Client: The target is collectin-11 from Plakobranchus ocellatus: MHLTFMSVLLIWLLRGVLGAPSNKDWPSYWASKLFPKTNSIYFMSKKKSLFSLHRMNKLCKAIGGYLVELDSREEQKFVTGFMRAHDKYIAFTGGNDVMQEGTFVYYNSKTPMPALKWRPSNPDNWNNDEDCVQIWWNGLNDIGCSRRSKYICEISL

My starting minibinder is: MTAIEAFLKLSEEEQEYIRGNGFGEDAIDPFIEMVMKYTNLSEEEAENHFLELMRLYLKEYYPDFYKLIQ

Folding the sequences together gives this model.
């Protein structure tokens, strides 16, 4: 009885803060189907945003994931197909060479990016500020991290 | 100071703005700016509080999804 009363009160207080729920879609992301080989679900941001790698990864972490880590060409093809199913073609991954030019790692795991399919003449390993990796149509592209874009979170189940 | 305490420092109009956004990512920078007017929280502390509110929103209204990602 005492625990039930406190639980009801806490629920009322919380719902007063949070307000009414929105639509059935979680408001910020499109969600993929499960990819069996990684046991992951992928979330693509609905809006283009000007976020740092740090903020993008924190947002992914807030929903239980991390900026997508493509570990095989098969996973790359699945995530690309998910984007195309929503008529989207460009989004950031966790891939970057921020710490060392030409050395691509994933932001969350700090592990090296494997051999994947890049856009022709990419990565463009010149000494500019192209530090971040996007899925760009049917391949990867290295580009400045300070670009308005969508991003992909991965949630391992 | 908890994320809920920080949120309650906002004016009613500001609270309605954040609630109207469903605690979505578009409300992050507005929340930071609003809460820093009433508190001594850093930008990073304010951001972390917003992300906690976002997680509470998910837990309350999307419990099946929230259980899946636990």
């Amino acid at each position: 009885m005492h625990l039930t009363f406190m639980s009801v009160l806490l629920i009322w207080l919380l719902r007063g803060v949070l307000g009414a729920p929105s639509n059935k879609d979680w408001p910020s992301y499109w969600a993929s189907k499960l990819f069996p080989k990684t046991n992951s679900i992928y979330f693509m941001s609905k809006k283009k945003s000007l976020f740092s790698l740090h903020r993008m990864n924190k947002l992914c972490k807030a929903i239980g994931g991390y900026l997508v880590e493509l570990d095989s060409r098969e996973e790359q093809k699945f995530v690309t197909g998910f984007m195309r199913a929503h008529d989207k073609y460009i989004a950031f991954t966790g891939g970057n060479d921020v710490m060392q030019e030409g050395t691509f790692v994933y932001y969350n795991s700090k592990t090296p990016m494997p051999a994947l399919k890049w856009r022709p003449s990419n990565p463009d390993n010149w000494n500019n500020d192209e530090d971040c990796v996007q899925i760009w149509w049917n391949g990867l592209n290295d580009i400045g991290c300070s670009r308005r874009s969508k991003y992909i979170c991965e949630i391992s189940l | 100071m908890t994320a809920i305490e920080a949120f309650l420092k906002l004016s009613e109009e500001e609270q309605e703005y954040i609630r109207g956004n469903g605690f979505g990512e578009d409300a992050i920078d507005p929340f930071i700016e609003m809460v820093m007017k009433y508190t001594n929280l850093s930008e990073e502390e304010a951001e972390n509080h917003f992300l906690e509110l976002m997680r509470l929103y998910l837990k309350e209204y999307y419990p099946d999804f929230y259980k899946l990602i636990q």

Where does it sit?

Consultant: Against a target helix bearing R55, K58, L59 and A62, and nearby surface including W26, K47, F51 and I155. It also touches the target's N-terminal stretch around L18. All structures and outcomes here are computed predictions, unverified by measurement.

Client: Taking the best design so far as the template each time, could G22S+L58D weaken the interaction?

Consultant: Yes, it likely does, and no reliable pose emerges. Binder L58 rests against target W26, where a charged aspartate may be unwelcome. Binder G22 has no regular contact, but the two changes cannot be separated.

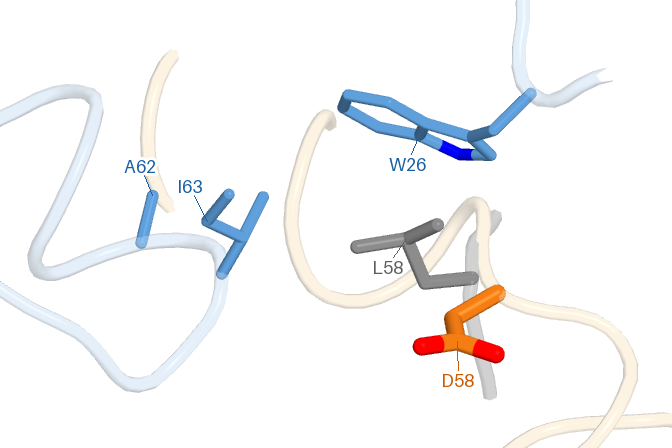
L58D overlaid on the earlier pose near target W26, A62 and I63, with the old side chain gray, the new orange and the target blue. Throughout, dashed lines are the polar contacts of just the one model drawn; the text goes by what most predictions agree on, which may be fewer bonds.

Client: Predict the consequence of E47Q+Y61I for target engagement.

Consultant: Probably weaker engagement, with an uncertain pose. Binder E47 forms salt bridges with target R55 and K58, which neutral glutamine cannot do. Binder Y61 lies along target L18 to P21, so either loss could matter.

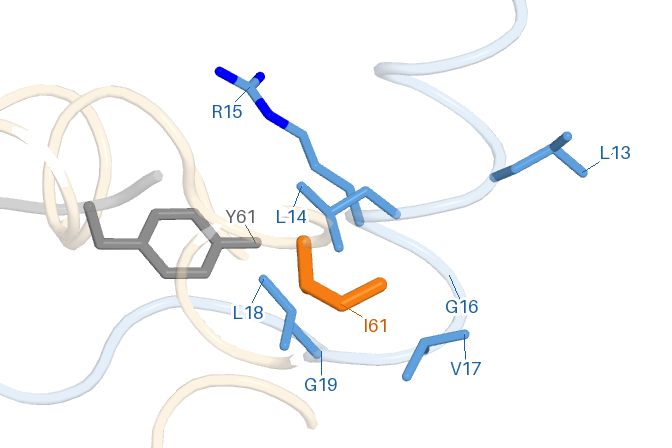
Y61I overlaid on the earlier pose near target V17, L18 and G19.

Client: Classify the effect of E25D+Y38R on binding.

Consultant: Greatly increased, in the prediction, so this becomes the template. Binder D25 keeps the glutamate's packing against target F51 and L59 and its hydrogen bond to Y151, and adds a backbone hydrogen bond to S28. The shorter acid may let the helix settle closer. Binder position 38 makes no lasting contact either way, though it may contribute.

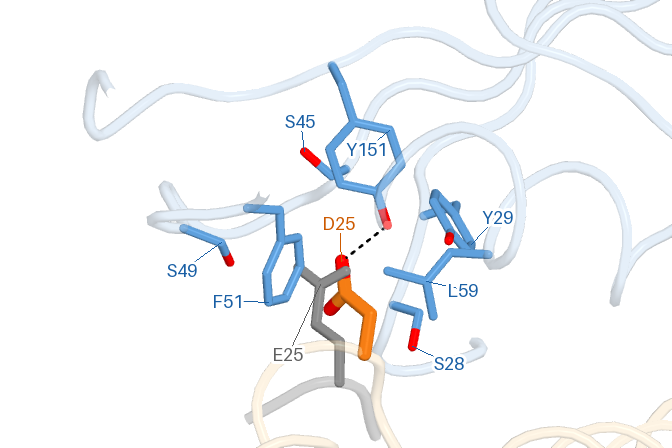
E25D with target S28, F51, L59 and Y151.

Client: How does Y57K+Y62R+L68K look for binding?

Consultant: Unremarkable, with predicted binding about unchanged, so the template stays. Binder K57 trades packing against target L18 and P21 for a salt bridge to target D25 and a hydrogen bond to L18's backbone. Binder R62 loses the tyrosine's contacts with target K24 to W26, while position 68 remains peripheral. Gains and losses may cancel.

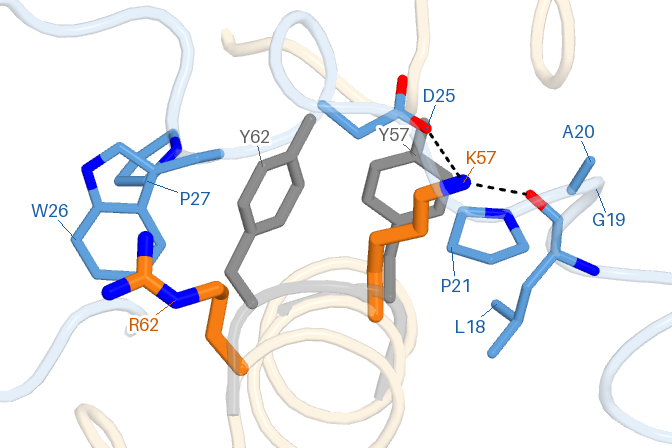
Y57K and Y62R with target L18, P21, D25 and W26.

Client: Is L51W+F65Y worth pursuing?

Consultant: No, it is predicted to bind far worse, with no dependable pose. Binder L51 fits against target K58, L59 and A62, where tryptophan may be too bulky. Binder F65 meets target W26, F43, I63 and I155, a greasy patch that may not suit a hydroxyl.

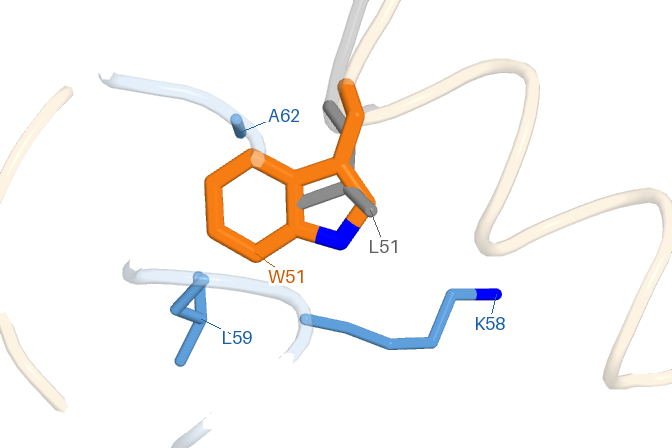
L51W overlaid on the earlier pose beside target K58, L59 and A62.

Client: Could L8M+D25S weaken the interaction?

Consultant: Yes, it likely weakens it. Binder S25 still touches target L59 but loses F51 and the hydrogen bonds to S28 and Y151. Binder position 8 only grazes target V17 either way, so losing the carboxylate is the likelier cause.

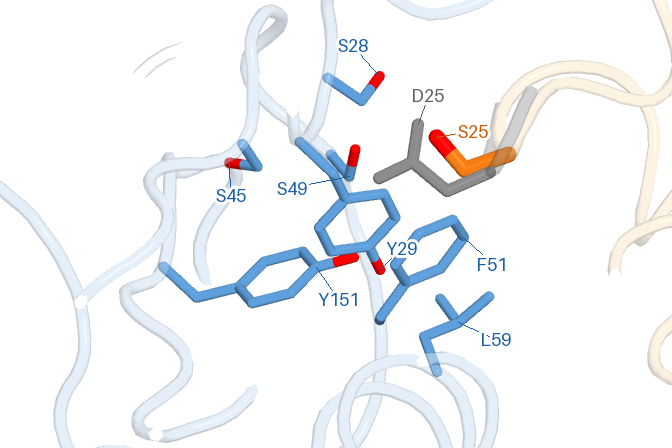
D25S with target S28, F51, L59 and Y151.

Client: What do you predict for L51W+L58V?

Consultant: Probably much weaker engagement, without a settled pose. Valine shortens the binder side chain touching target W26. Both variants carrying L51W fare badly, which suggests crowding against the target helix, although neither isolates it.

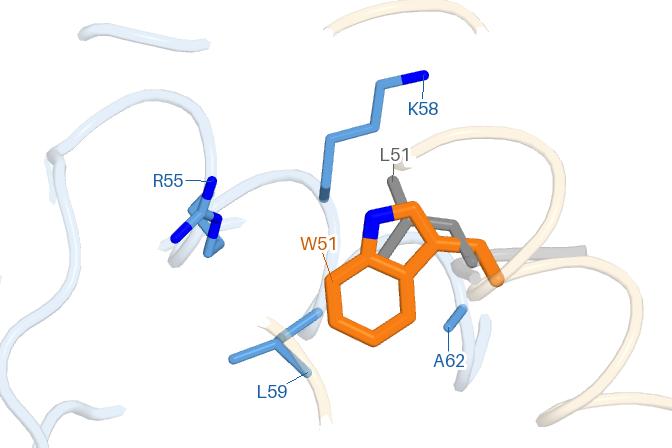
L51W with target R55, K58, L59 and A62.

Client: Does F65I+I69T increase binding, decrease it or leave it unchanged?

Consultant: Predicted binding decreases sharply, and the pose is unresolved. Binder F65 and I69 both cover target I63 and I155. Removing the ring and making its neighbor smaller and more polar probably leaves that hydrophobic surface poorly covered.

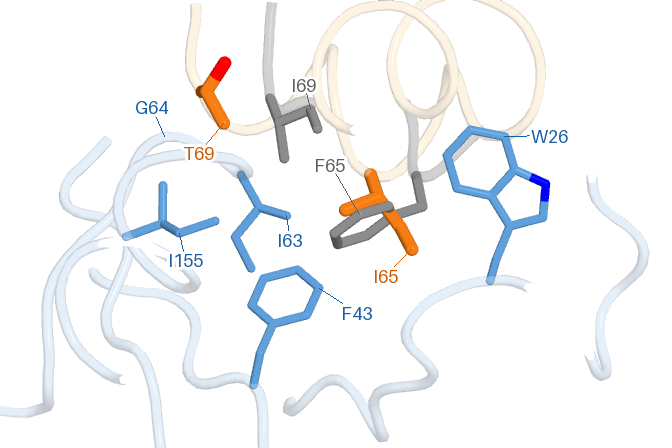
F65I and I69T with target W26, F43, I63 and I155.

Client: How does L8K+Y62F look?

Consultant: Unremarkable; modelled binding is similar, and the template stands. Binder F62 keeps the packing along target K24 to W26 and adds P27, but loses a hydrogen bond to target D25's backbone, which seems dispensable. Binder K8, like the leucine, just brushes target V17.

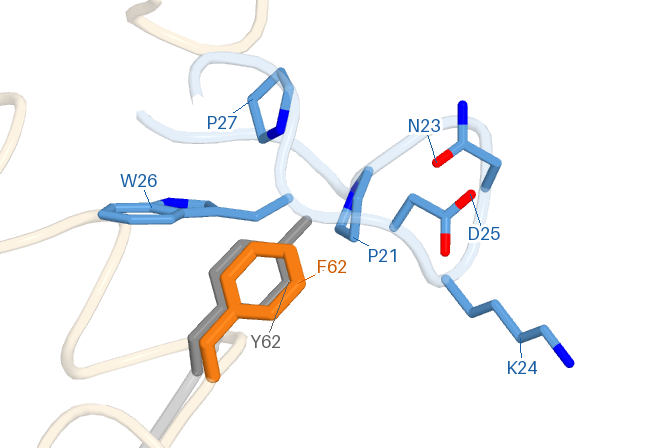
Y62F with target K24, D25, W26 and P27.

Client: Is D29E+M34N worth pursuing?

Consultant: Yes, it is expected to bind better and becomes the template. Binder E29 keeps the salt bridge to target R55, and its extra methylene plausibly explains new packing against F51. Binder E43 now pairs with that arginine too. Binder position 34 has no persistent contact, leaving its share unclear.

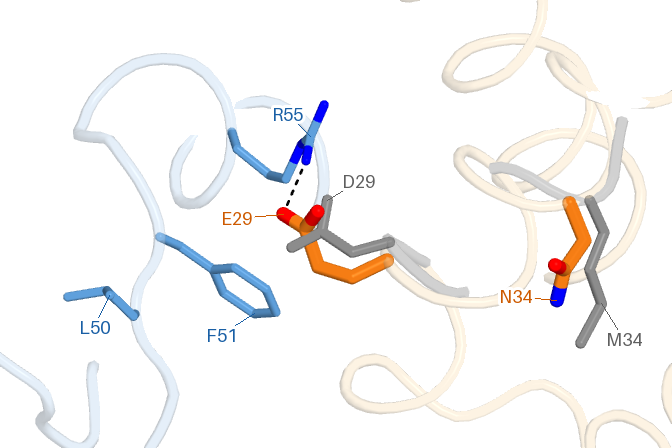
D29E and M34N with target L50, F51 and R55.

Client: Could M54I+E60K weaken the interaction?

Consultant: Unlikely; it should strengthen it, and both changes carry forward. Binder position 54 exchanges target W26 and L59 for A62, whose small side chain may accommodate branched isoleucine. Binder K60 gives up a salt bridge to target R15 and packing against R15 and L18, and hydrogen-bonds to R15's backbone instead. These contacts don't readily explain the gain.

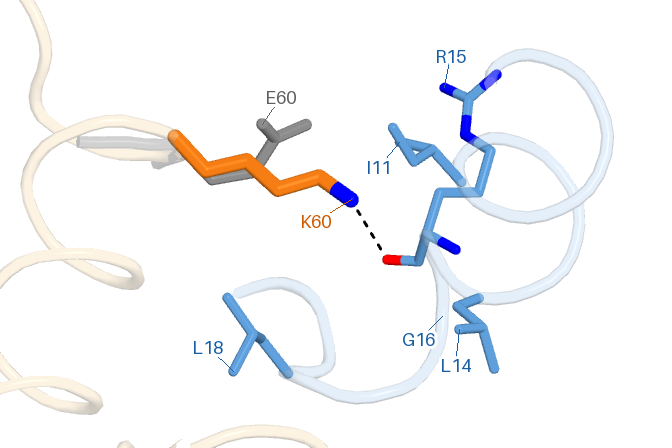
E60K with target L14, R15 and L18.

Client: Predict the consequence of E43Q+E47L.

Consultant: Probably far weaker engagement, with no trustworthy pose. Binder E43 pairs with target R55, and E47 with both R55 and K58. Neutralizing both removes those salt bridges. Together with the E47Q variant, this suggests that the basic patch wants acidic partners.

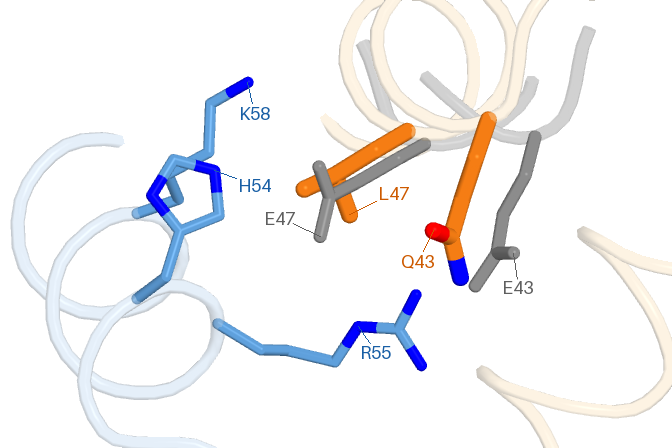
E43Q and E47L overlaid on the earlier pose near target R55 and K58.

Client: How would you classify I32K+R55H?

Consultant: Strongly decreased, by prediction, with the pose in doubt. Binder I32 lies at the edge of target R55, which might repel a lysine. The binder's own R55 leans on target A62, and histidine may lack the reach to replace it.

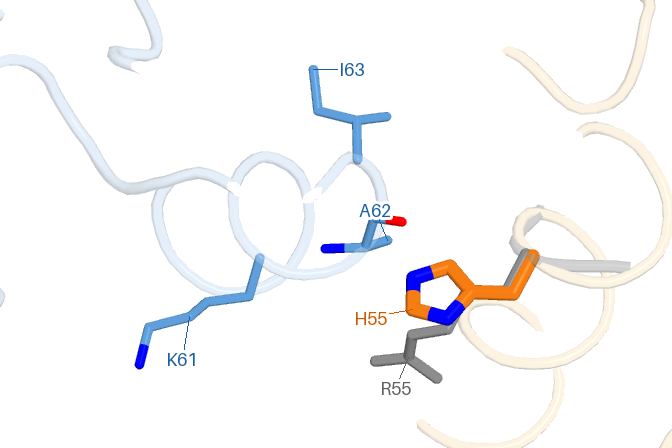
Binder R55H overlaid on the earlier pose near target K61, A62 and I63.

Client: How does I4L+Y62H+I69T look for binding?

Consultant: Poor; predicted binding deteriorates. Binder H62 keeps target W26 but loses P21, and binder T69 swaps target I63 for I155. Binder L68 also loses target L157, while position 4 stays marginal. Since other replacements at 62 appear tolerated, I69T is a plausible but unproven cause.

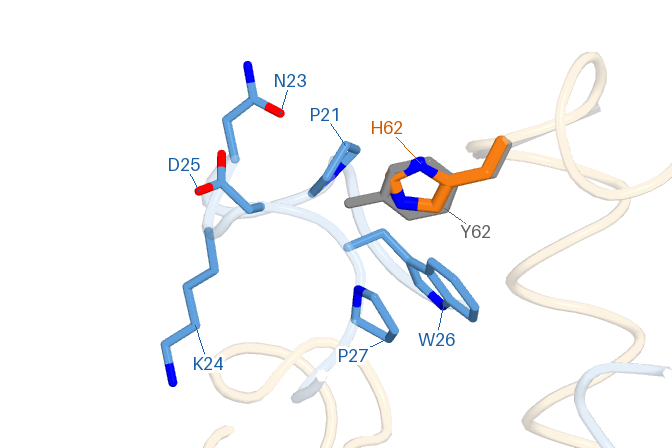
Y62H with target P21 and W26.

Client: Is G22S+L58N+Y61R worth pursuing?

Consultant: Yes, it should bind better, and it becomes the template. Binder N58 gives up close packing against target W26 and I63, R61 loses the tyrosine's hold on target G19 to P21, and S22 merely skims target Y29. The pose shifts, however: binder D25 and D26 now hydrogen-bond to target Y29, and D25 meets W30, while binder F7 and R19 release contacts with target V17 and L18. The gain may come from this repositioning. It also shows that 58 need not be hydrophobic, nor 61 aromatic.

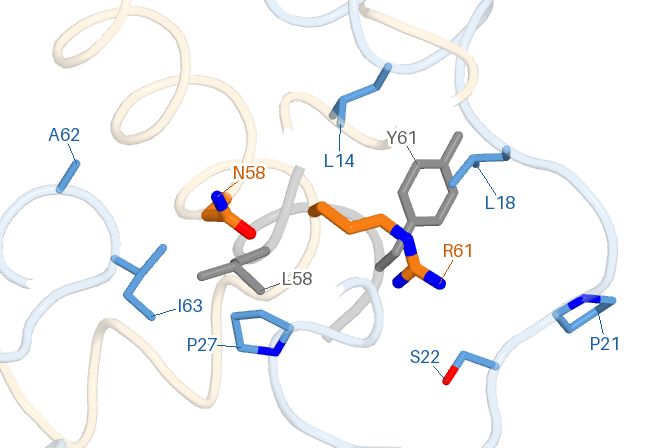
L58N and Y61R with target L18, P21, P27 and I63.

Client: Could E29N+I54M weaken the interaction?

Consultant: Yes, it likely weakens it greatly. Binder N29 trades packing against target F51 for a hydrogen bond to R55, and binder M54 moves from target A62 to L59. Binder D25 gains bonds to target S28, but the new Y29 and W30 contacts disappear, which may be the real cost.

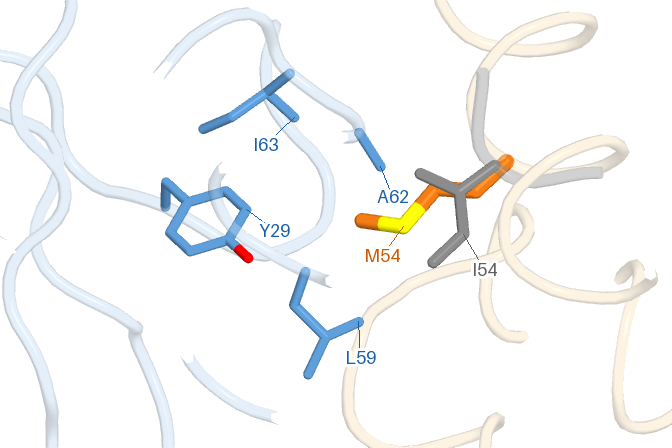
I54M, with the old binder overlaid on the new pose, near target Y29, L59 and A62.

Client: What should E43D+L53I do to engagement?

Consultant: Probably weaken it severely. Binder D43 retains the salt bridge to target R55, and binder I53 finds target W12 where leucine had no stable partner. Yet the pose moves, and binder D25 loses target Y29, W30 and L59. The shorter acid may pull the binder out of position, or the isoleucine may be responsible.

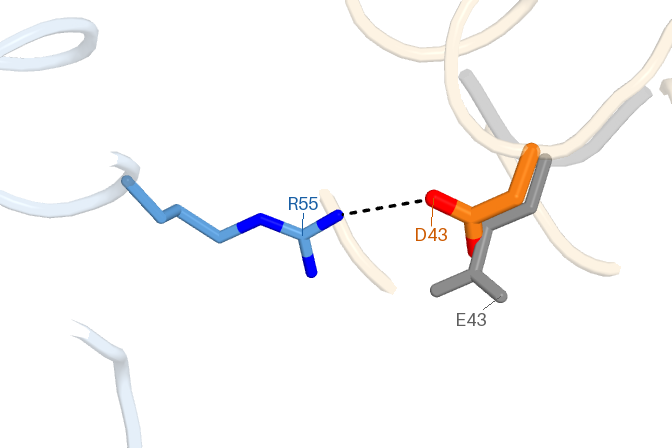
E43D with target R55.

Client: Classify the effect of G24Y+R61D.

Consultant: Greatly decreased, as modelled, with no convincing pose. Binder G24 sits beside target Y29, next to the binder's D25, and may have no room for a ring. Binder R61 has no consistent partner, so contacts don't explain any cost from reversing its charge.

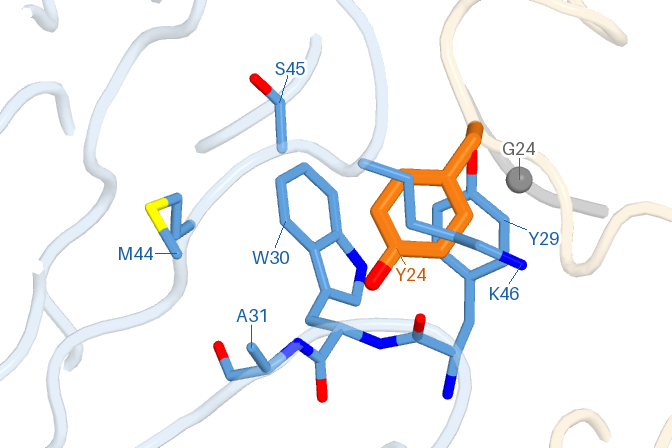
G24Y overlaid on the earlier pose near target Y29, W30 and S45.

Client: Which design is best overall?

Consultant: The template carrying G22S+E25D+D29E+M34N+Y38R+M54I+L58N+E60K+Y61R, which has a confidently modelled interface and is predicted to bind far better than the start: MTAIEAFLKLSEEEQEYIRGNSFGDDAIEPFIENVMKRTNLSEEEAENHFLELIRLYNKKRYPDFYKLIQ

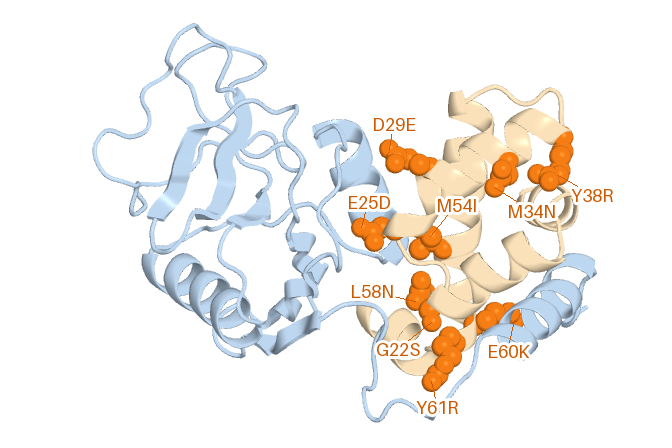
The final complex, with the target pale blue, the binder pale orange and changed side chains as orange spheres.

Client: What does this target want from a binder?

Consultant: The predictions favor acids on the binder: D25 hydrogen-bonding to target Y29 and Y151, D26 pairing with K47, and glutamates at 43 and 47 facing R55 and K58. Binder E29 supplies packing against target F51.

They also favor medium-sized aliphatic residues at binder 28, 51 and 54 along the target helix, with the binder's R55 against target A62. Binder F65 and I69 cover the hydrophobic surface around target I155 and L157, while binder Y62 and Y66 meet target P27. Contacts with the target's N-terminal stretch appear expendable.

The predictions argue against removing the acids at binder 25, 43 and 47, adding bulk at 24 or 51, placing lysine at 32, or shrinking 65 and 69. Every variant combines changes, so each preference remains an inference.